# Nanobody swaps against octopus profilin

The target is profilin from Octopus: MENPLMILQEILMKTQHVQQAAIVDARSNMVKASSIGFTLDYEALANFQFAFKNPMLIRERGLEYNKMLYTVVRAEPDVVYAKLDKRGIVLVKTNTFIVVATYIEGMYPSVCVEAVERLADYLKFKNK

The starting nanobody (VHH), numbered sequentially along its chain: QVQLVESGGGLVQAGGSLRLSCAASGRSLSRLDTGWFRQAPGKERESVAAIRRSDGSTHYADSVKGRFTISRDNSKNTVYLQMNSLKPEDTAVYYCAATYFEFTELTEEITYWGQGTQVTVSS

Backbone model:
Amino acid sequence: MENPLMILQEILMKTQHVQQAAIVDARSNMVKASSIGFTLDYEALANFQFAFKNPMLIRERGLEYNKMLYTVVRAEPDVVYAKLDKRGIVLVKTNTFIVVATYIEGMYPSVCVEAVERLADYLKFKNK
Amino acid sequence: QVQLVESGGGLVQAGGSLRLSCAASGRSLSRLDTGWFRQAPGKERESVAAIRRSDGSTHYADSVKGRFTISRDNSKNTVYLQMNSLKPEDTAVYYCAATYFEFTELTEEITYWGQGTQVTVSS
């Protein structure tokens, strides 16, 4: 992937149903690209990694992000969708990346999820 | 763009059988929960059957349990509804539906809808 910020902008942000987004290296947790002002701290990234490794547990327990507990509505080894009221978090893992996206009130969760799934498909097509 | 295309509807006598098919394009059904809704004239659209992407578990409305069977063929990217022992009250437009979230009775949680196929059960 030669231009991760451009791909993030074209596939995710252009939909206008993604509040913030990032592409993260799945092994190192290094942020390869992010939307303006989106900061993923150590604890958030650790919680995301834990969720992928423990989908059954996180589905019952919830996903903590920014000191709020999101209800997990889907959890699989490569997918976590979580929501809190009208906001949500979408995580999709590929071989080499984690795609992170959020949505808030006024955004359609299904459009956000579809965009993240398309980006993940693009990365998988590129063997990433 | 995900498209869902239903087929297999038609006119059948009470006690008969039909098999509905829903072919998907643009996205693998392995990434979606899928199912069927139906809407009879003058009534609200209601959930009929669903199949989960994760483990293939199924759910049915009480009115169709034991008569209808939902199944999925991932190699053909198609979901089916086998309808047996059909009754006049099964008459409706049947809609294939898919969602990235858990399949529920809530129509607003559905991501994709087919155009529908008419099933008419005569007495």

Every binding outcome here is a prediction drawn from a modelled interface, with neither structures nor outcomes measured.

## Round 1: F101D

The swap F101D in CDR3 sharply reduces predicted binding. In the starting design, F101 rests against target V73, Y81, P109, S110 and V113 and makes a backbone hydrogen bond to target R74. With aspartate, the model finds no reliable binding arrangement. A short, charged side chain probably cannot cover this largely nonpolar patch and is costly to bury there. The starting design remains the baseline.

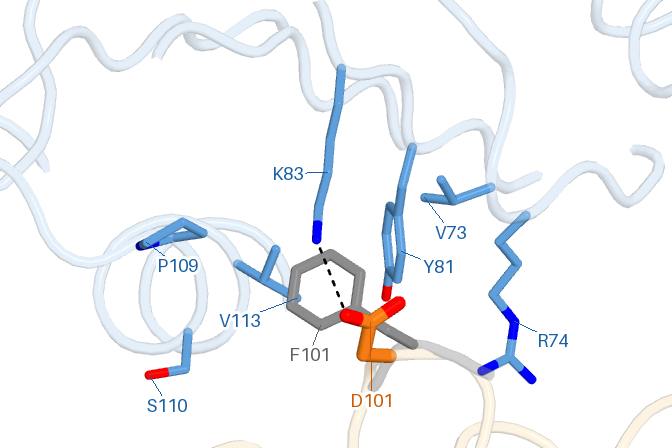
F101D, with the old side chain in gray, the new one in orange, and target V73, R74, Y81, K83, P109, S110 and V113 in blue. Dashes in these pictures mark polar contacts in a single prediction; only those that persist from model to model count as bonds in the text.

## Round 2: Y100I

With Y100I in CDR3, predicted affinity is about the same. The tyrosine lies against target V113, E114 and E117, with a backbone hydrogen bond to R74, whereas isoleucine meets P109, S110 and V113 in a shifted pose. Binder R27 loses its contacts with target E117 and D121, binder R31 trades a salt bridge with D78 for one with D121, and binder E102 gains a backbone hydrogen bond with V73. These changes may roughly cancel, and the swap is not kept.

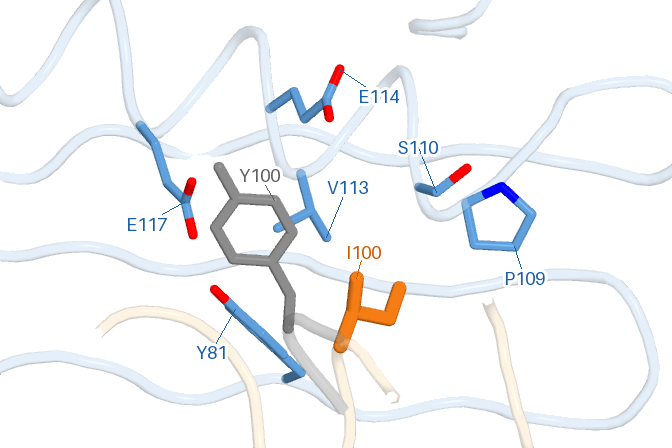
Y100I beside target Y81, P109, S110, V113, E114 and E117.

## Round 3: R27L

Predicted affinity falls steeply with R27L in CDR1. The arginine lies against target E117 and forms a salt bridge with D121, while the leucine variant cannot be placed on the target with confidence. Leucine carries no charge, so the likely cost is lost attraction to this acidic stretch of helix. The baseline keeps R27.

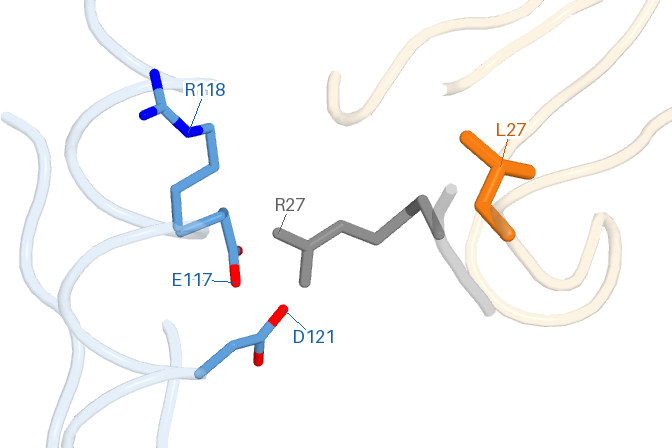
R27L with target E117, R118 and D121.

## Round 4: T111S

The CDR3 swap T111S ranks higher than the baseline. Threonine presses against target S110, whereas serine, smaller by a methyl group, only grazes it. Binder Y100 now reaches S110, binder E102 gains a backbone hydrogen bond with target V73, and binder R31 pairs with D121 instead of D78 while leaving the like-charged target K124. Binder R27 stops packing against E117. Removing the methyl group may let the loops settle more favorably. T111S joins the baseline.

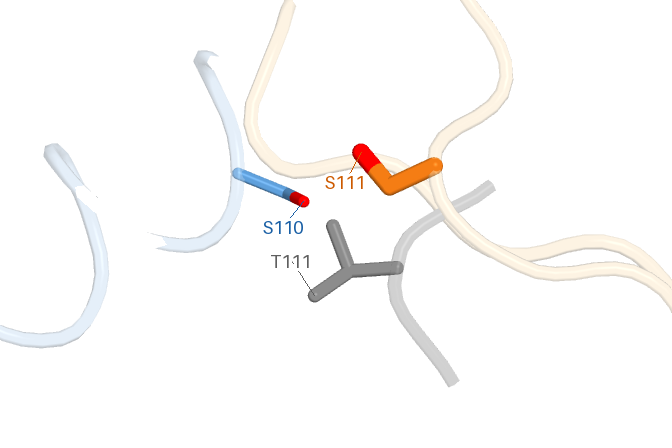
T111S next to target S110.

## Round 5: E102L

For E102L in CDR3, the predicted effect is strongly negative. The glutamate forms a salt bridge with target R59, lies against V73 and R74, and pairs its backbone with that of V73. Leucine yields no dependable pose, so its contacts cannot be read. It plausibly gives up the charge pair without supplying another way to hold the loop in place. The swap is dropped.

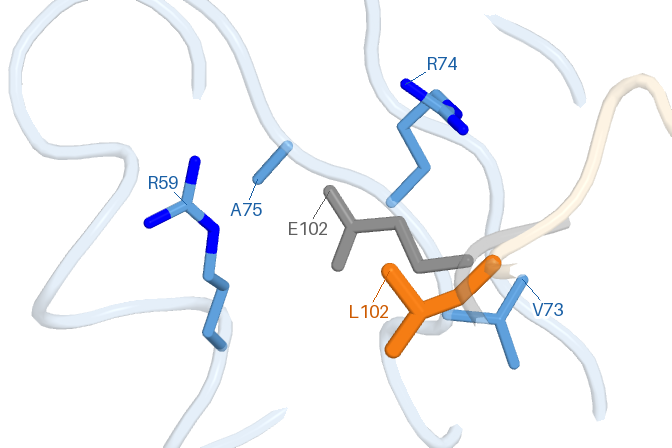
E102L with target R59, V73, R74 and A75.

## Round 6: R53I

R53I in CDR2 makes the design far less likely to bind, by the model. Binder R53 sits against target R74 despite their like charges and forms salt bridges with E76 and E117. Isoleucine still touches R74, but the bridges vanish and the pose moves. Although binder R31 and F101 gain contacts, R27 and R31 lose their bridges to target E117 and D121, respectively, and binder Y100 loses its backbone hydrogen bond to R74. Attraction to the glutamates seems to outweigh repulsion between the arginines, and R53 stays.

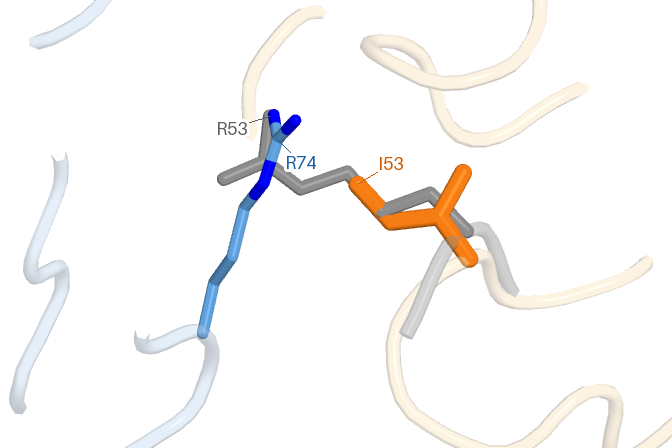
R53I near target R74, with the old binder laid onto the new pose.

## Round 7: T107S

Predicted binding is essentially unchanged by T107S in CDR3. Neither threonine nor serine makes a lasting contact with the target, which fits a position where a methyl group matters little. The baseline retains T107.

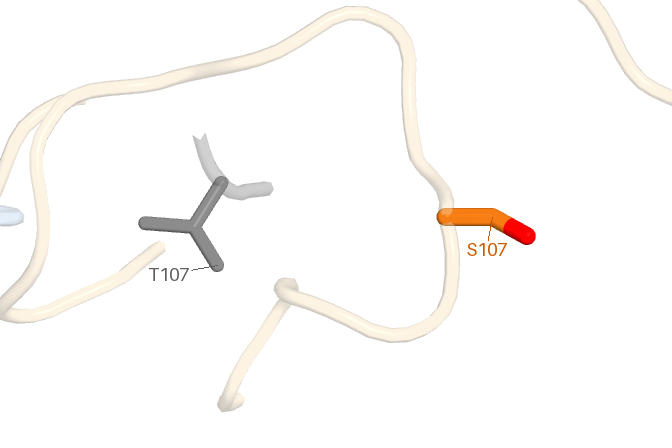
T107S, with the old binder laid onto the new pose and no target residue close enough to draw.

## Round 8: E102G

The design carrying E102G ranks far lower. Glycine only brushes target V73 and R74, and both the salt bridge to R59 and the backbone hydrogen bond to V73 are gone. Binder F101 gains contact with target V113, but Y100 leaves S110 and R31 approaches the like-charged target K124. Glycine may loosen CDR3 just as the contacts that steady it are removed. The swap is not carried forward.

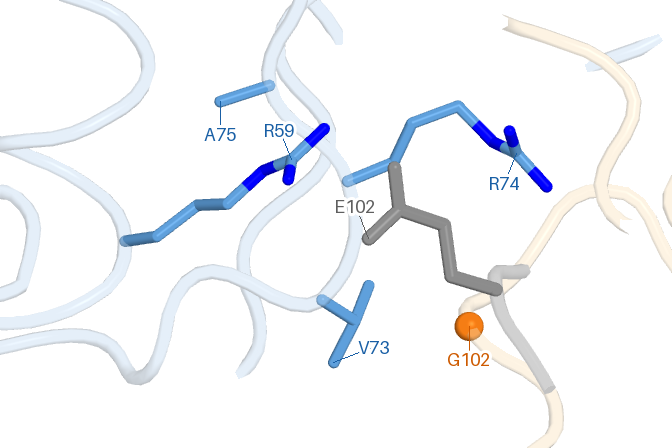
E102G alongside target R59, V73, R74 and A75.

## Round 9: R27G

R27G greatly reduces predicted binding. In the current baseline, this CDR1 arginine rests on target E114 and forms a salt bridge with E117, whereas glycine holds no stable contact. Binder Y100 also loses target E117 and picks up Y81. Since leucine and glycine both fare poorly, the position appears to need a long, positively charged side chain facing the acidic helix. R27 is retained.

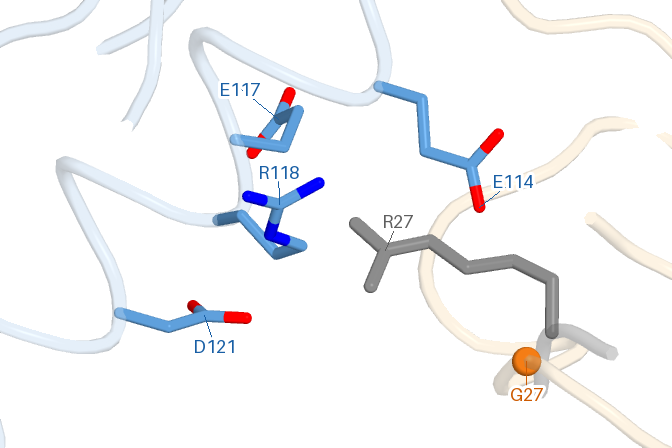
R27G with target E114, E117, R118 and D121.

## Round 10: E102F

With E102F, predicted affinity falls by a wide margin. Phenylalanine preserves the backbone hydrogen bond with target V73 but loses the R59 salt bridge and the close fit against V73 and R74. Binder F101 gains contact with target V113. Backbone pairing alone is apparently not enough, and an aromatic ring seems a poor substitute for an acid beside the target's arginines. The baseline stands.

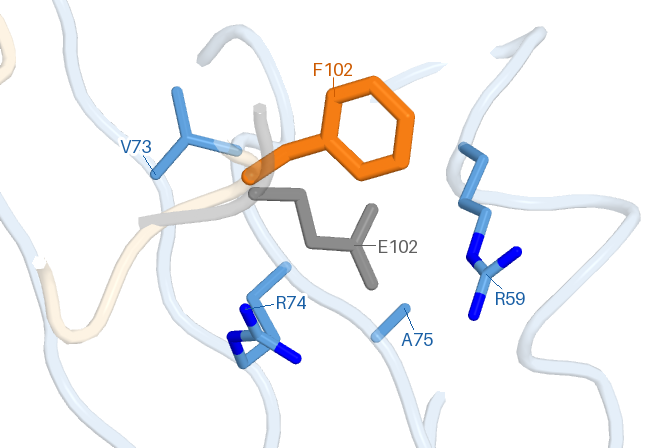
E102F beside target R59, V73, R74 and A75.

## Round 11: E102P

E102P ranks about level with the baseline. Proline makes only slight contact with target V73 and R74, and it lacks both the R59 salt bridge and the V73 hydrogen bond. Binder R27 gains packing against target E117, and F101 against K83 and V113, while binder R31 loses D121 and Y100 loses S110.

The contacts do not readily explain why proline is tolerated when leucine, glycine and phenylalanine are not. One possibility is that its rigid ring maintains a loop shape that glutamate otherwise secures through the target. The baseline keeps E102.

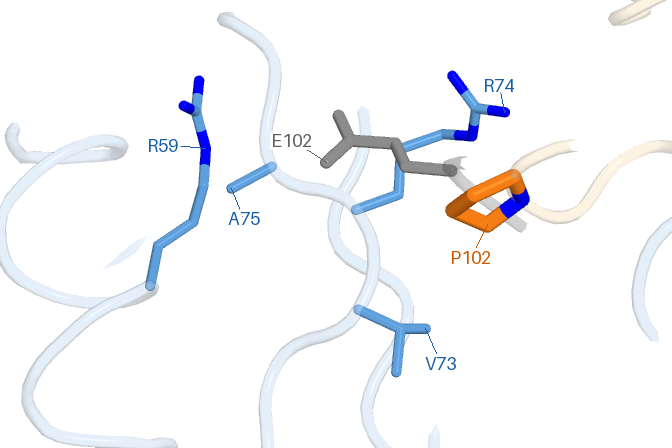
E102P near target R59, V73, R74 and A75.

## Round 12: F103W

Predicted affinity rises with F103W in CDR3. Neither aromatic side chain touches the target consistently, so the contacts do not explain the gain. The larger ring might support the conformation of the neighboring binder residues 100 to 102, though this is conjecture. The baseline becomes T111S+F103W.

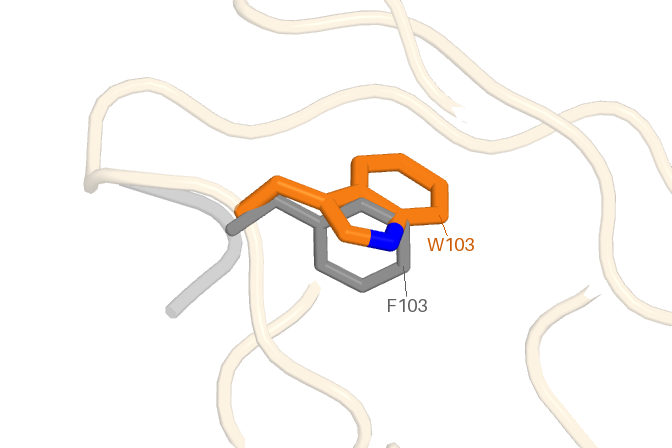
F103W, with no target residue near enough to be drawn.

## Round 13: R31F

By the model, the CDR1 swap R31F leaves the nanobody much less likely to bind. The arginine forms salt bridges with target E117 and D121, which lie about a helical turn apart. With phenylalanine, no convincing pose emerges. An uncharged ring cannot pair with these carboxylates, which probably accounts for the loss. R31 remains in place.

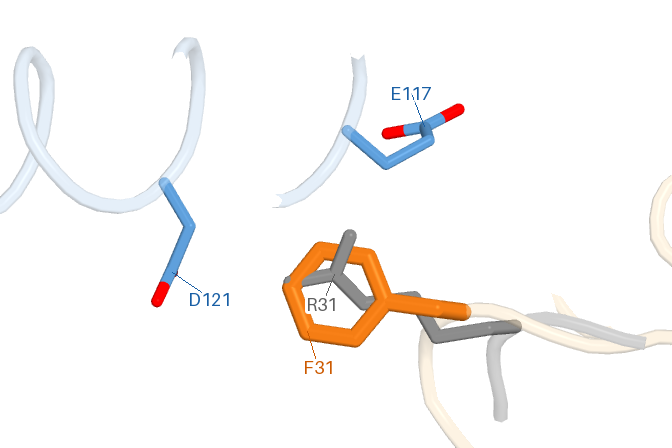
R31F with target E117 and D121.

## Round 14: E109D

The predicted effect of E109D in CDR3 is positive. Glutamate and aspartate both form a salt bridge with target K83, so no new contact accounts for the difference. Aspartate is shorter by a methylene group and may make the same bridge with better geometry or a smaller loss of flexibility. The swap is added to the baseline.

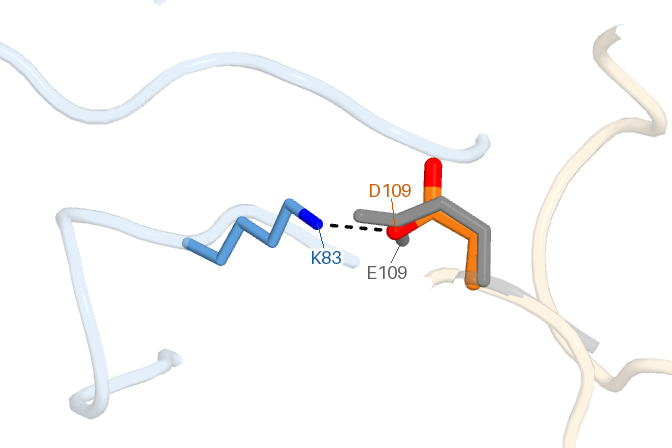
E109D next to target K83.

## Round 15: E108Y

E108Y in CDR3 ranks lower than the baseline. The glutamate only skims target K83, and tyrosine makes no persistent contact. So small a contact change explains little, although a negative charge near the lysine may give some attraction even without a salt bridge. E108 is kept.

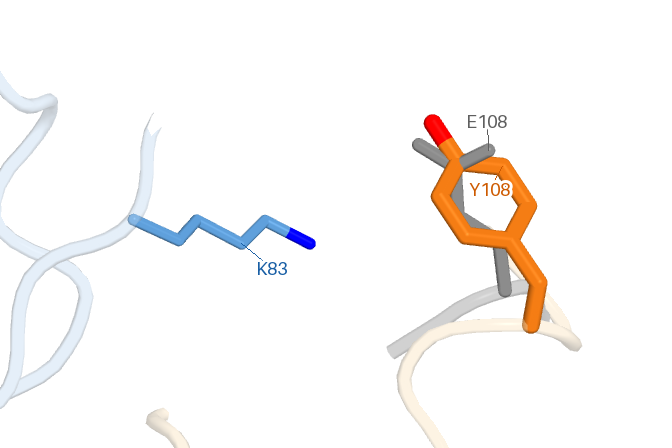
E108Y near target K83.

## Final design: T111S+F103W+E109D

The best design overall carries T111S+F103W+E109D, all in CDR3. It ranks far higher than the starting nanobody, and its interface is predicted with confidence.

Its sequence is: QVQLVESGGGLVQAGGSLRLSCAASGRSLSRLDTGWFRQAPGKERESVAAIRRSDGSTHYADSVKGRFTISRDNSKNTVYLQMNSLKPEDTAVYYCAATYFEWTELTEDISYWGQGTQVTVSS

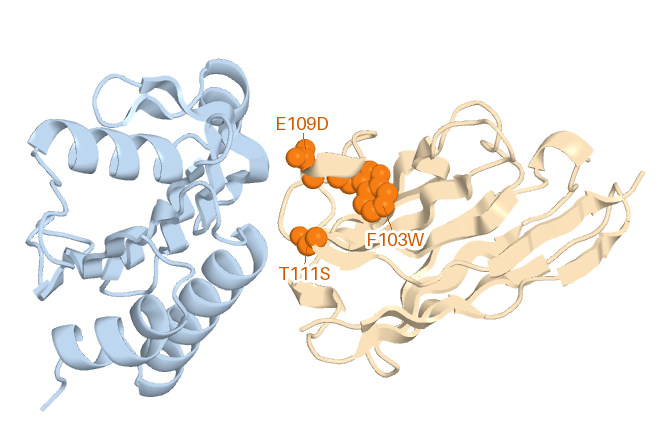
The whole final complex, with the target in pale blue, the binder in pale orange, and the side chains changed by T111S+F103W+E109D as orange spheres.

## What this target wants from a binder

The predictions favor a hydrophobic center flanked by complementary charges. At the center, binder F101 covers target V73 and Y81 on the strands, while Y100 lies along the helix at S110, V113, E114 and E117. Both make backbone hydrogen bonds to target R74. Isoleucine is tolerated at position 100, whereas aspartate at 101 is strongly disfavored.

Opposite the target's acidic E76, E117 and D121, the model favors arginine at binder positions 27, 31 and 53. Every uncharged replacement tried there greatly reduces predicted binding, even one that removes a close pair of like charges.

The target's basic residues are met by acids: binder E102 pairs with R59, D109 with K83, and D33, which is never varied, with R74. At position 102, proline is the only tested alternative that holds level, and leucine, phenylalanine and glycine are best avoided. Glutamate is also preferred to tyrosine at 108.

The predicted gains come from conservative swaps around this core: serine at 111, tryptophan at 103 and aspartate at 109. Overall, the predictions favor keeping the charge pairs and adjusting side-chain size nearby over trading those charges for hydrophobic bulk.